# Mutating a nanobody against polyketide cyclase

The target is polyketide cyclase: MTNTSSLQAQKEIAVDFLQLVVAGSIDEAYDNYVNMHGKHHNVYFSSEFASLKHGMIENHAQFPNKRLMVKNVLGDGNLVAVHSNLILKSNEPGMAIIHIFRFDKGKIIEMWDIGQAIPVDSPNRLGAF

The starting nanobody is: QVQLQESGGGLVQPGGSLRLSCAASGFTFSKYLMSWVRQAPGEGREWVSYISSDGSYTYYARSVKGRFTIARDNVKNTLYLLMDSLKSDDTAVYYCARINPILLTSIAEIHWGQGTQVTVSS

Predicted complex (target, then binder):
């Protein structure tokens, strides 16, 4: 039976992975936490993690001052979902995103991403968060 | 405004070669991953190849791997697709595309060129 400390460790890894990527420490994020034989589901890159890793390096070169504000972290079994606000440039409302991570033996083996751009004007006065 | 203009398409016999070019303007070309996407008659779009901003990472669809070569010239702001050993199945409109995914998400801004026709027939 998977114990609570294993799930908590997976949640901490998922958040730290994202914070390292946002800070531009992408090699460190992948070296620490990712099984590079795994796969991802970003629809703009081929499925191997090497492709996504390189894409994240390019994203950081384009947006070096990103901020990620984690809102909710949910987990069940070997899956963790991280709900966050990603701001690419200051003074923009950013994006509402969810990353889902599958873990095996303490490493990320599968990743999904889902997001929506937050409009500057919205009839929803409570916003996306 | 982003502008992408393809050229170099045409009619070629099976086994032949073509070189496609895409002239880019209206953005800092050297900062963007660039793609070739094709659409055959009555088919959906197929990602043929892409190349990272500095040229260090490339992807090829299995159908073209070993026959096509993507390249970029960041001084001339030009993307290339060198197509060798062409087959009838390569007949399509080929589009140059700037795909700017927000890489922590699957949201992207996509700008398409007008396309260039490649026809492979005997």
């Amino acid at each position: 039976m998977t114990n609570t400390s294993s799930l908590q460790a997976q949640k901490e890894i998922a958040v730290d992975f994202l914070q390292l990527v946002v800070a531009g420490s992408i090699d460190e994020a992948y070296d620490n936490y990712v099984n590079m034989h795994g796969k991802h589901h970003n629809v703009y890159f081929s499925s191997e993690f090497a492709s996504l890793k390189h894409g994240m390096i390019e994203n950081h070169a384009q947006f070096p001052n990103k901020r990620l504000m984690v809102k909710n972290v949910l987990g069940d079994g070997n899956l963790v979902a991280v709900h966050s606000n990603l701001i690419l440039k200051s003074n923009e409302p950013g994006m509402a995103i969810i990353h889902i991570f599958r873990f095996d033996k303490g490493k990320i083996i599968e990743m999904w991403d889902i997001g929506q751009a937050i409009p500057v004007d919205s009839p929803n006065r409570l916003g996306a968060f | 405004q982003v502008q992408l203009q393809e050229s170099g398409g045409g009619l070629v016999q099976p086994g032949g070669s073509l070189r496609l070019s895409c002239a880019a303007s209206g953005f800092t070309f050297s900062k963007y991953l660039m793609s070739w996407v094709r659409q055959a008659p009555g088919e959906g779009r197929e990602w043929v190849s892409y190349i990272s901003s500095d040229g260090s990472y490339t992807y090829y669809a299995r159908s073209v791997k070993g026959r096509f070569t993507i390249a970029r010239d960041n001084v001339k702001n030009t993307l290339y697709l060198l197509m060798d050993s062409l087959k009838s199945d390569d007949t399509a409109v080929y589009y140059c595309a700037r795909i700017n995914p927000i890489l922590l998400t699957s949201i992207a801004e996509i700008h398409w060129g007008q396309g260039t026709q490649v026809t492979v027939s005997s």

All structures and binding outcomes here come from computation, and none has been measured.

## Step 1: p.Ser52Gln

With p.Ser52Gln in CDR2 (numbering is sequential along each chain), the modelled interface deteriorates. Serine only grazes target Glu58, and the glutamine variant cannot be placed reliably, leaving no new contacts to inspect. The longer side chain may lack room. The starting design remains the parent, meaning the best design so far.

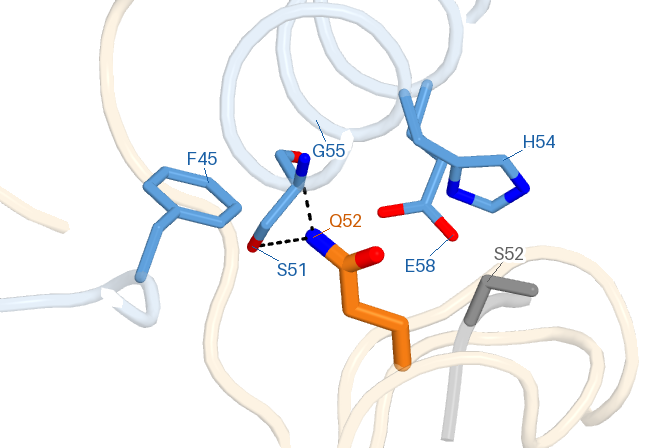
Binder p.Ser52Gln, with the old side chain gray, the new one orange, and target residues including Phe45, His54 and Glu58 blue. Each close-up shows one of several predicted models, with close polar atoms joined by dashes; the text goes by what most predictions agree on, which may be fewer bonds.

## Step 2: p.Leu103Ala

The CDR3 mutation p.Leu103Ala improves the modelled interface. Leucine lies against target Phe45, Gly55, Met56 and Asn59. Alanine keeps all but Asn59 and adds a backbone hydrogen bond to target Asn42. Nearby, the binder's Ile102 backbone bonds to target Asn59 and its Thr105 to the target's Gly115 backbone, although binder Ile99 leaves target Tyr44.

A smaller side chain plausibly lets the loop settle where its backbone can find partners. Ala103 is carried forward.

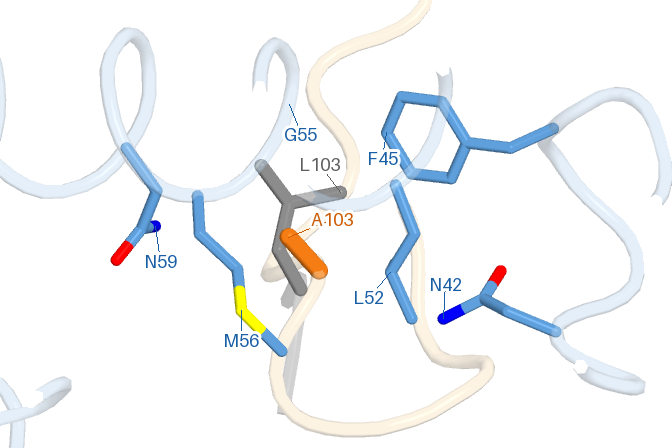
Binder p.Leu103Ala among target Asn42, Phe45, Gly55, Met56 and Asn59.

## Step 3: p.Ser53Gly

After p.Ser53Gly in CDR2, the modelled interface is essentially unchanged. Serine hydrogen-bonds to target Glu58 through both side chain and backbone, and glycine keeps the backbone bond. Binder Asn100 and Thr105 lose hydrogen bonds, perhaps offset by binder Leu33 and Ile99 meeting target Phe45 and Tyr44. The hydroxyl looks dispensable, but the parent keeps Ser53.

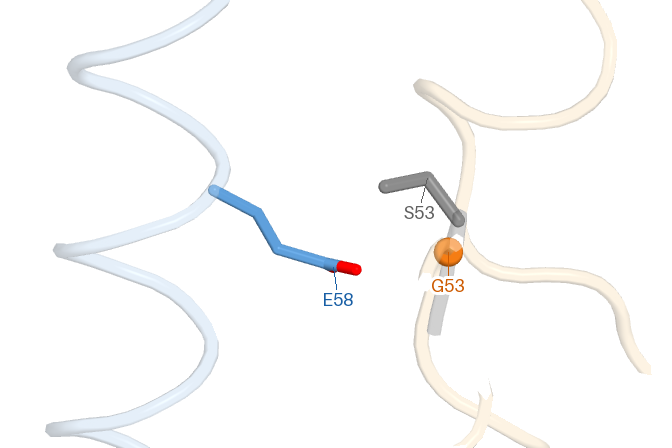
Binder p.Ser53Gly beside target Glu58.

## Step 4: p.Ala108Val

The modelled interface deteriorates sharply with p.Ala108Val in CDR3. Alanine rests its methyl group on target Tyr44, whereas the valine variant has no dependable predicted arrangement. Valine branches right beside the backbone and may be too wide for this spot. Ala108 stays.

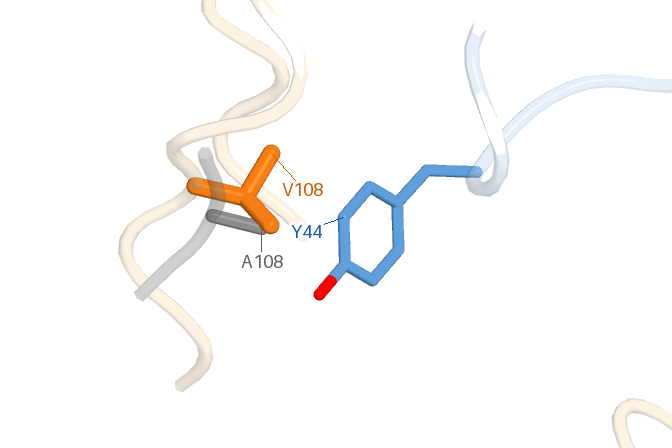
Binder p.Ala108Val beside target Tyr44.

## Step 5: p.Thr105Tyr

Introducing p.Thr105Tyr into CDR3 makes the modelled interface deteriorate. Threonine touches target Ile97 and bonds to the target's Gly115 backbone. Tyrosine gives up that bond, keeps Ile97 and the backbone bond to target Asn42, and also reaches target Leu86, Met95 and Asp113.

Binder Ser56 and Ser106 gain contacts too, but binder Ile102 loses its hold on target Asn59 and Met95. The ring may win its contacts by displacing another part of the loop. The parent is retained.

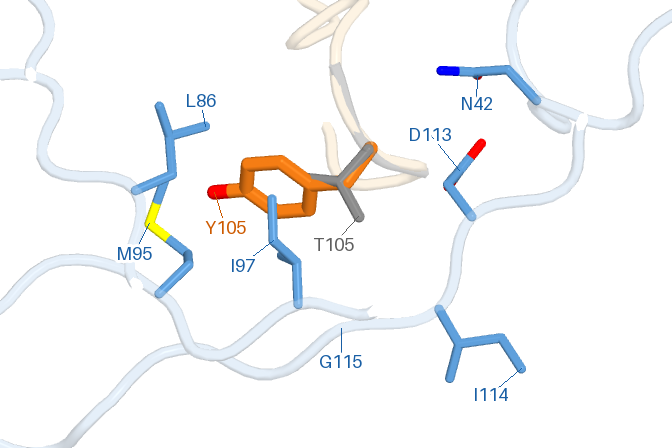
Binder p.Thr105Tyr with target Leu86, Met95, Ile97, Asp113 and Gly115.

## Step 6: p.Ala108Tyr

With p.Ala108Tyr, the modelled interface deteriorates severely. Alanine's contact with target Tyr44 gives way to a complex too uncertain to interpret. Since valine and tyrosine both fare badly despite their different shapes, limited space is the simplest inference. The parent keeps alanine.

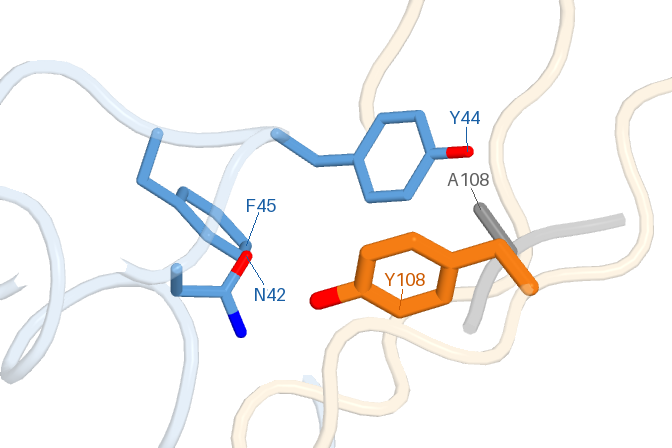
Binder p.Ala108Tyr near target Asn42, Tyr44 and Phe45.

## Step 7: p.Ile110Leu

The CDR3 mutation p.Ile110Leu leaves the modelled interface about level. Isoleucine touches target Tyr44, while leucine finds no lasting partner. Binder Ile99 regains Tyr44, and binder Ser56 and Leu104 reach target His54 and Lys66, respectively. The contact from position 110 therefore seems replaceable, and the mutation is not kept.

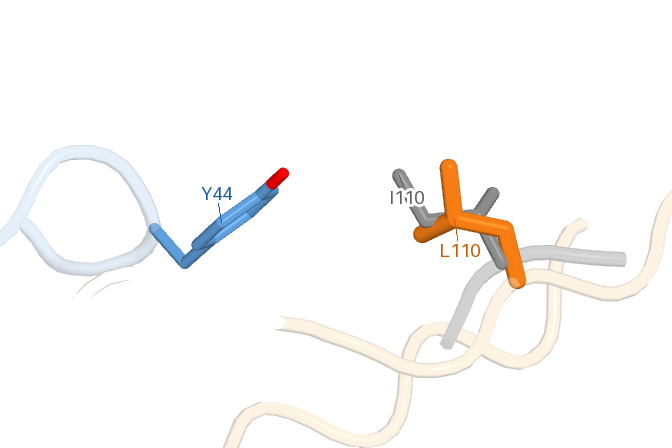
Binder p.Ile110Leu with target Tyr44.

## Step 8: p.Tyr59Phe

The modelled interface holds steady under p.Tyr59Phe in CDR2. The ring's contact shifts from target Ser46 to Ser51, and binder Ile99 again picks up target Tyr44. Tyrosine shows no hydrogen bond to the target here, which may explain why its hydroxyl is not missed. Tyr59 remains in the parent.

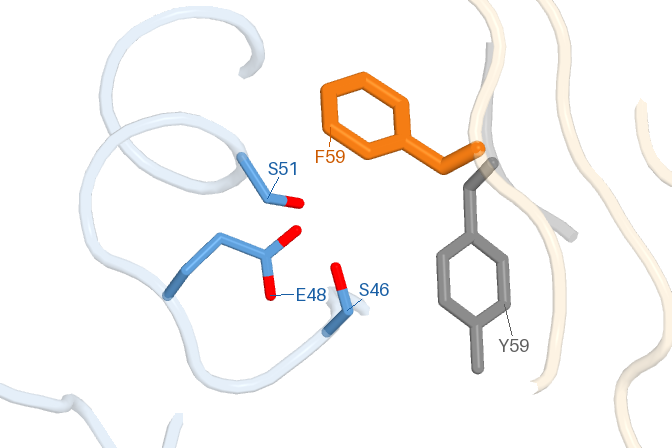
Binder p.Tyr59Phe near target Ser46, Glu48 and Ser51.

## Step 9: p.Thr105Val

When the parent receives p.Thr105Val, the modelled interface improves. Valine has nearly threonine's shape, with a methyl replacing the hydroxyl. The hydrogen bonds to target Asn42 and Gly115 disappear, but valine keeps target Ile97 and adds Asp113. Binder Leu104 now leans on target His99, and binder Ser106 bonds to target Asn42.

Taken with the tyrosine result, this suggests a site suited to a compact nonpolar group, which is cheaper to remove from water than a hydroxyl. Val105 joins Ala103 in the parent.

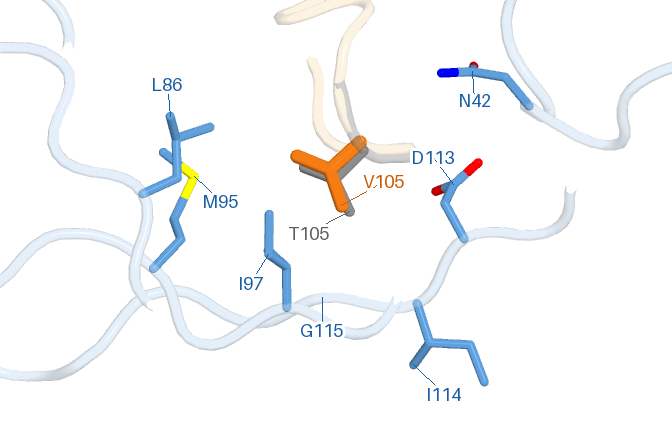
Binder p.Thr105Val with target Asn42, Ile97, Asp113 and Gly115.

## Step 10: p.Leu33Trp

In CDR1, p.Leu33Trp causes the modelled interface to deteriorate. Leucine only brushes target Phe45 and Glu58, while tryptophan lies against both and hydrogen-bonds to Glu58. These apparent gains do not explain the outcome. The mutation is dropped.

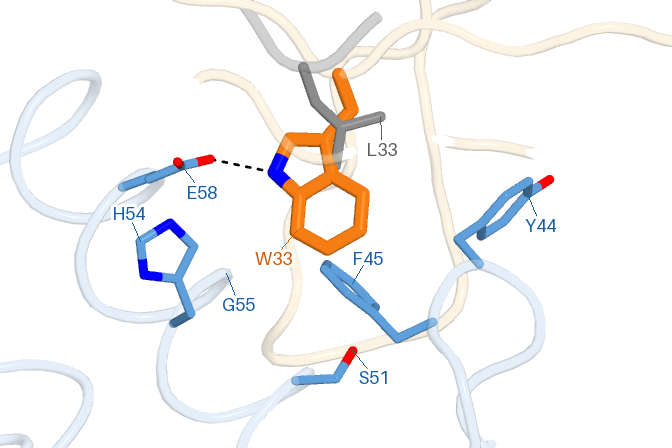
Binder p.Leu33Trp near target Tyr44, Phe45 and Glu58.

## Step 11: p.Ala103Trp

The modelled interface deteriorates steeply with p.Ala103Trp. Alanine sits against target Phe45, Gly55 and Met56. Tryptophan keeps Met56 and the backbone bond to target Asn42, but trades the other contacts for target Val21, Asn59 and Lys66.

Its neighbours rearrange: the backbone bond to target Asn59 passes from binder Ile102 to Pro101, which leaves target Tyr44, and binder Leu104 loses target Val21. The bulky indole probably unseats the loop. Ala103 stays.

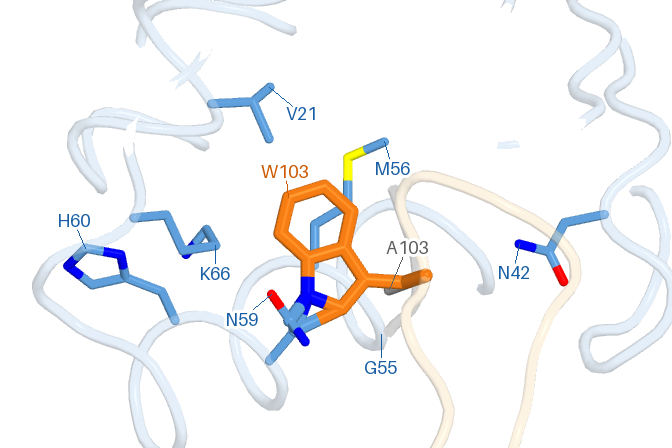
Binder p.Ala103Trp among target Val21, Asn42, Met56, Asn59 and Lys66.

## Step 12: p.Ser106Gly

Following p.Ser106Gly in CDR3, the modelled interface deteriorates greatly. Serine hydrogen-bonds to target Asn42, Asp113 and the Val43 backbone, and touches target Tyr44. Glycine retains only a backbone bond to Asp113.

Gains elsewhere, such as binder Val105 meeting target Met95, do not compensate. The hydroxyl appears to anchor a polar network, and glycine may also loosen the loop. The parent keeps Ser106.

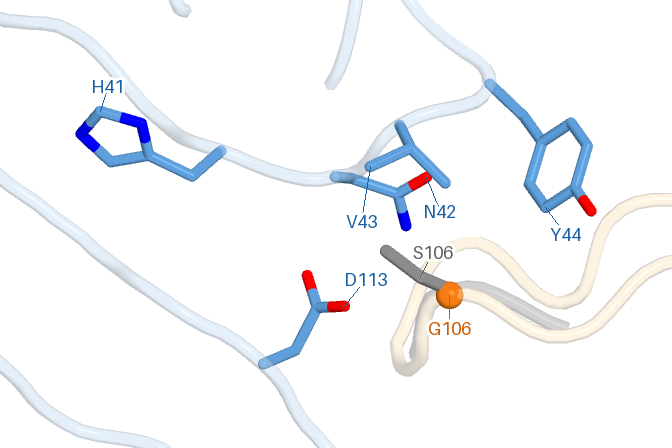
Binder p.Ser106Gly with target Asn42, Val43, Tyr44 and Asp113.

## Step 13: p.Leu33Arg

With p.Leu33Arg, the modelled interface improves. Leucine's faint contacts with target Phe45 and Glu58 are replaced by a hydrogen bond from arginine to the target's Tyr44 backbone. Binder Tyr50 also gains a bond to target Ser51.

No salt bridge to target Glu58 appears. A likelier explanation is that flexible arginine reaches a backbone acceptor that rigid tryptophan does not. Arg33 is carried forward with Ala103 and Val105.

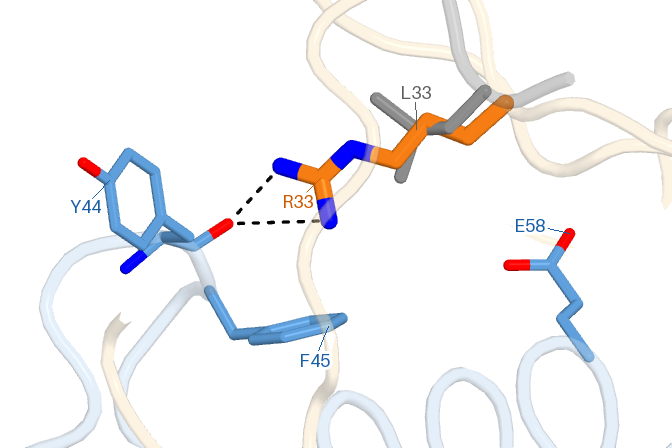
Binder p.Leu33Arg near target Tyr44, Phe45 and Glu58.

## Step 14: p.Ala103Trp

On the parent containing Arg33, p.Ala103Trp makes the modelled interface deteriorate. Tryptophan abandons alanine's target partners Asn42, Phe45, Gly55 and Met56 for Val21, Val22, Asn59, Lys66 and Leu86. Binder Ile102 and Ser106 lose hydrogen bonds, and binder Ile107 leaves target Met95.

Both leucine and tryptophan trail alanine here, supporting the idea that bulk disturbs the surrounding loop. The parent stands.

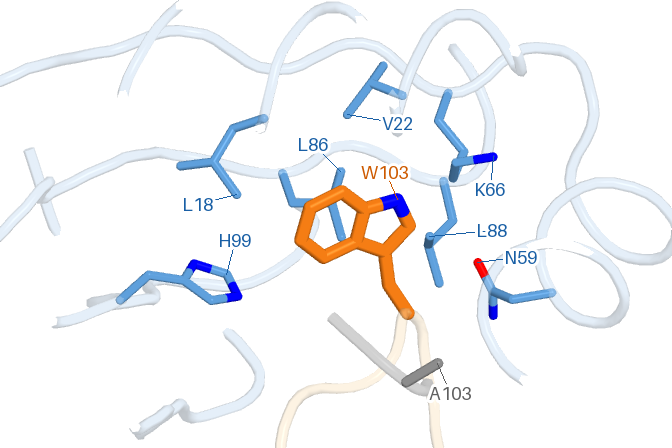
Binder p.Ala103Trp, with the old binder overlaid on the new pose, among target Val22, Asn59, Lys66 and Leu86.

## Step 15: p.Asn100Leu

The modelled interface deteriorates after p.Asn100Leu in CDR3. Asparagine hydrogen-bonds to target Gln62, which leucine's side chain cannot do, and leucine touches target Phe63 instead. Binder Pro101 and Ala103 gain contact with target Asn59, but Ala103 loses target Gly55 and binder Tyr57 loses its bond to target Glu48. The nonpolar contact seems a poor exchange, and Asn100 stays.

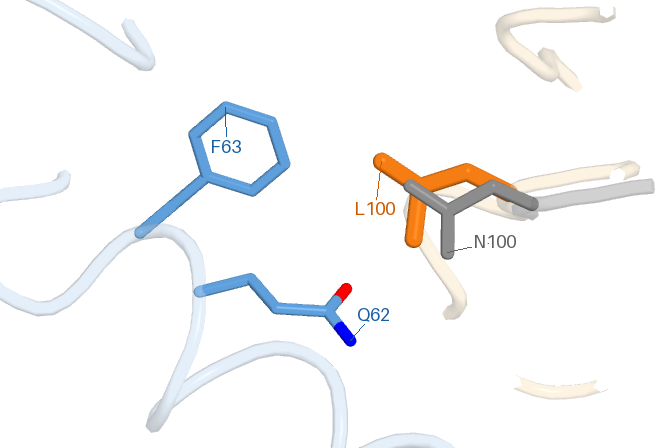
Binder p.Asn100Leu beside target Gln62 and Phe63.

## The resulting design

The best design combines p.Leu33Arg, p.Leu103Ala and p.Thr105Val. Its modelled interface improves greatly on the starting one and is predicted with confidence.

Its sequence is: QVQLQESGGGLVQPGGSLRLSCAASGFTFSKYRMSWVRQAPGEGREWVSYISSDGSYTYYARSVKGRFTIARDNVKNTLYLLMDSLKSDDTAVYYCARINPIALVSIAEIHWGQGTQVTVSS

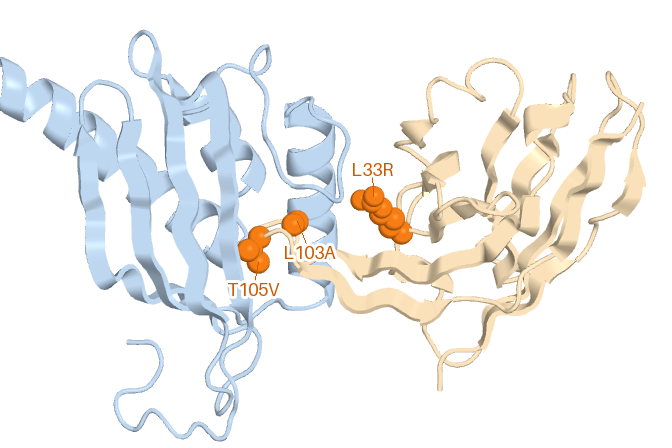
The whole final complex, with the target pale blue, the binder pale orange and the mutated side chains as orange spheres.

## What this target wants from a binder

The predictions favor a closely seated CDR3. That means a small residue at binder position 103 against target Phe45, Gly55 and Met56, a compact nonpolar one at 105 against target Ile97, and alanine at 108 against target Tyr44. Binder Ile102, Leu104 and Ile107 supply further hydrophobic contact, though no step tests them.

The favored polar side chains are binder Ser106 for target Asn42, Val43 and Asp113, binder Asn100 for target Gln62, and binder Arg33 for the target's Tyr44 backbone. CDR2 adds contacts from target Ser46 to Glu58. Binder positions 53, 59 and 110 tolerate the modest changes tried, without benefit.

The predictions argue against bulk at binder positions 103, 105 and 108, glutamine at 52, tryptophan at 33, and removing the polar groups at 100 or 106. Extra contacts from one large side chain are a poor guide here, so check what happens to its neighbours as well.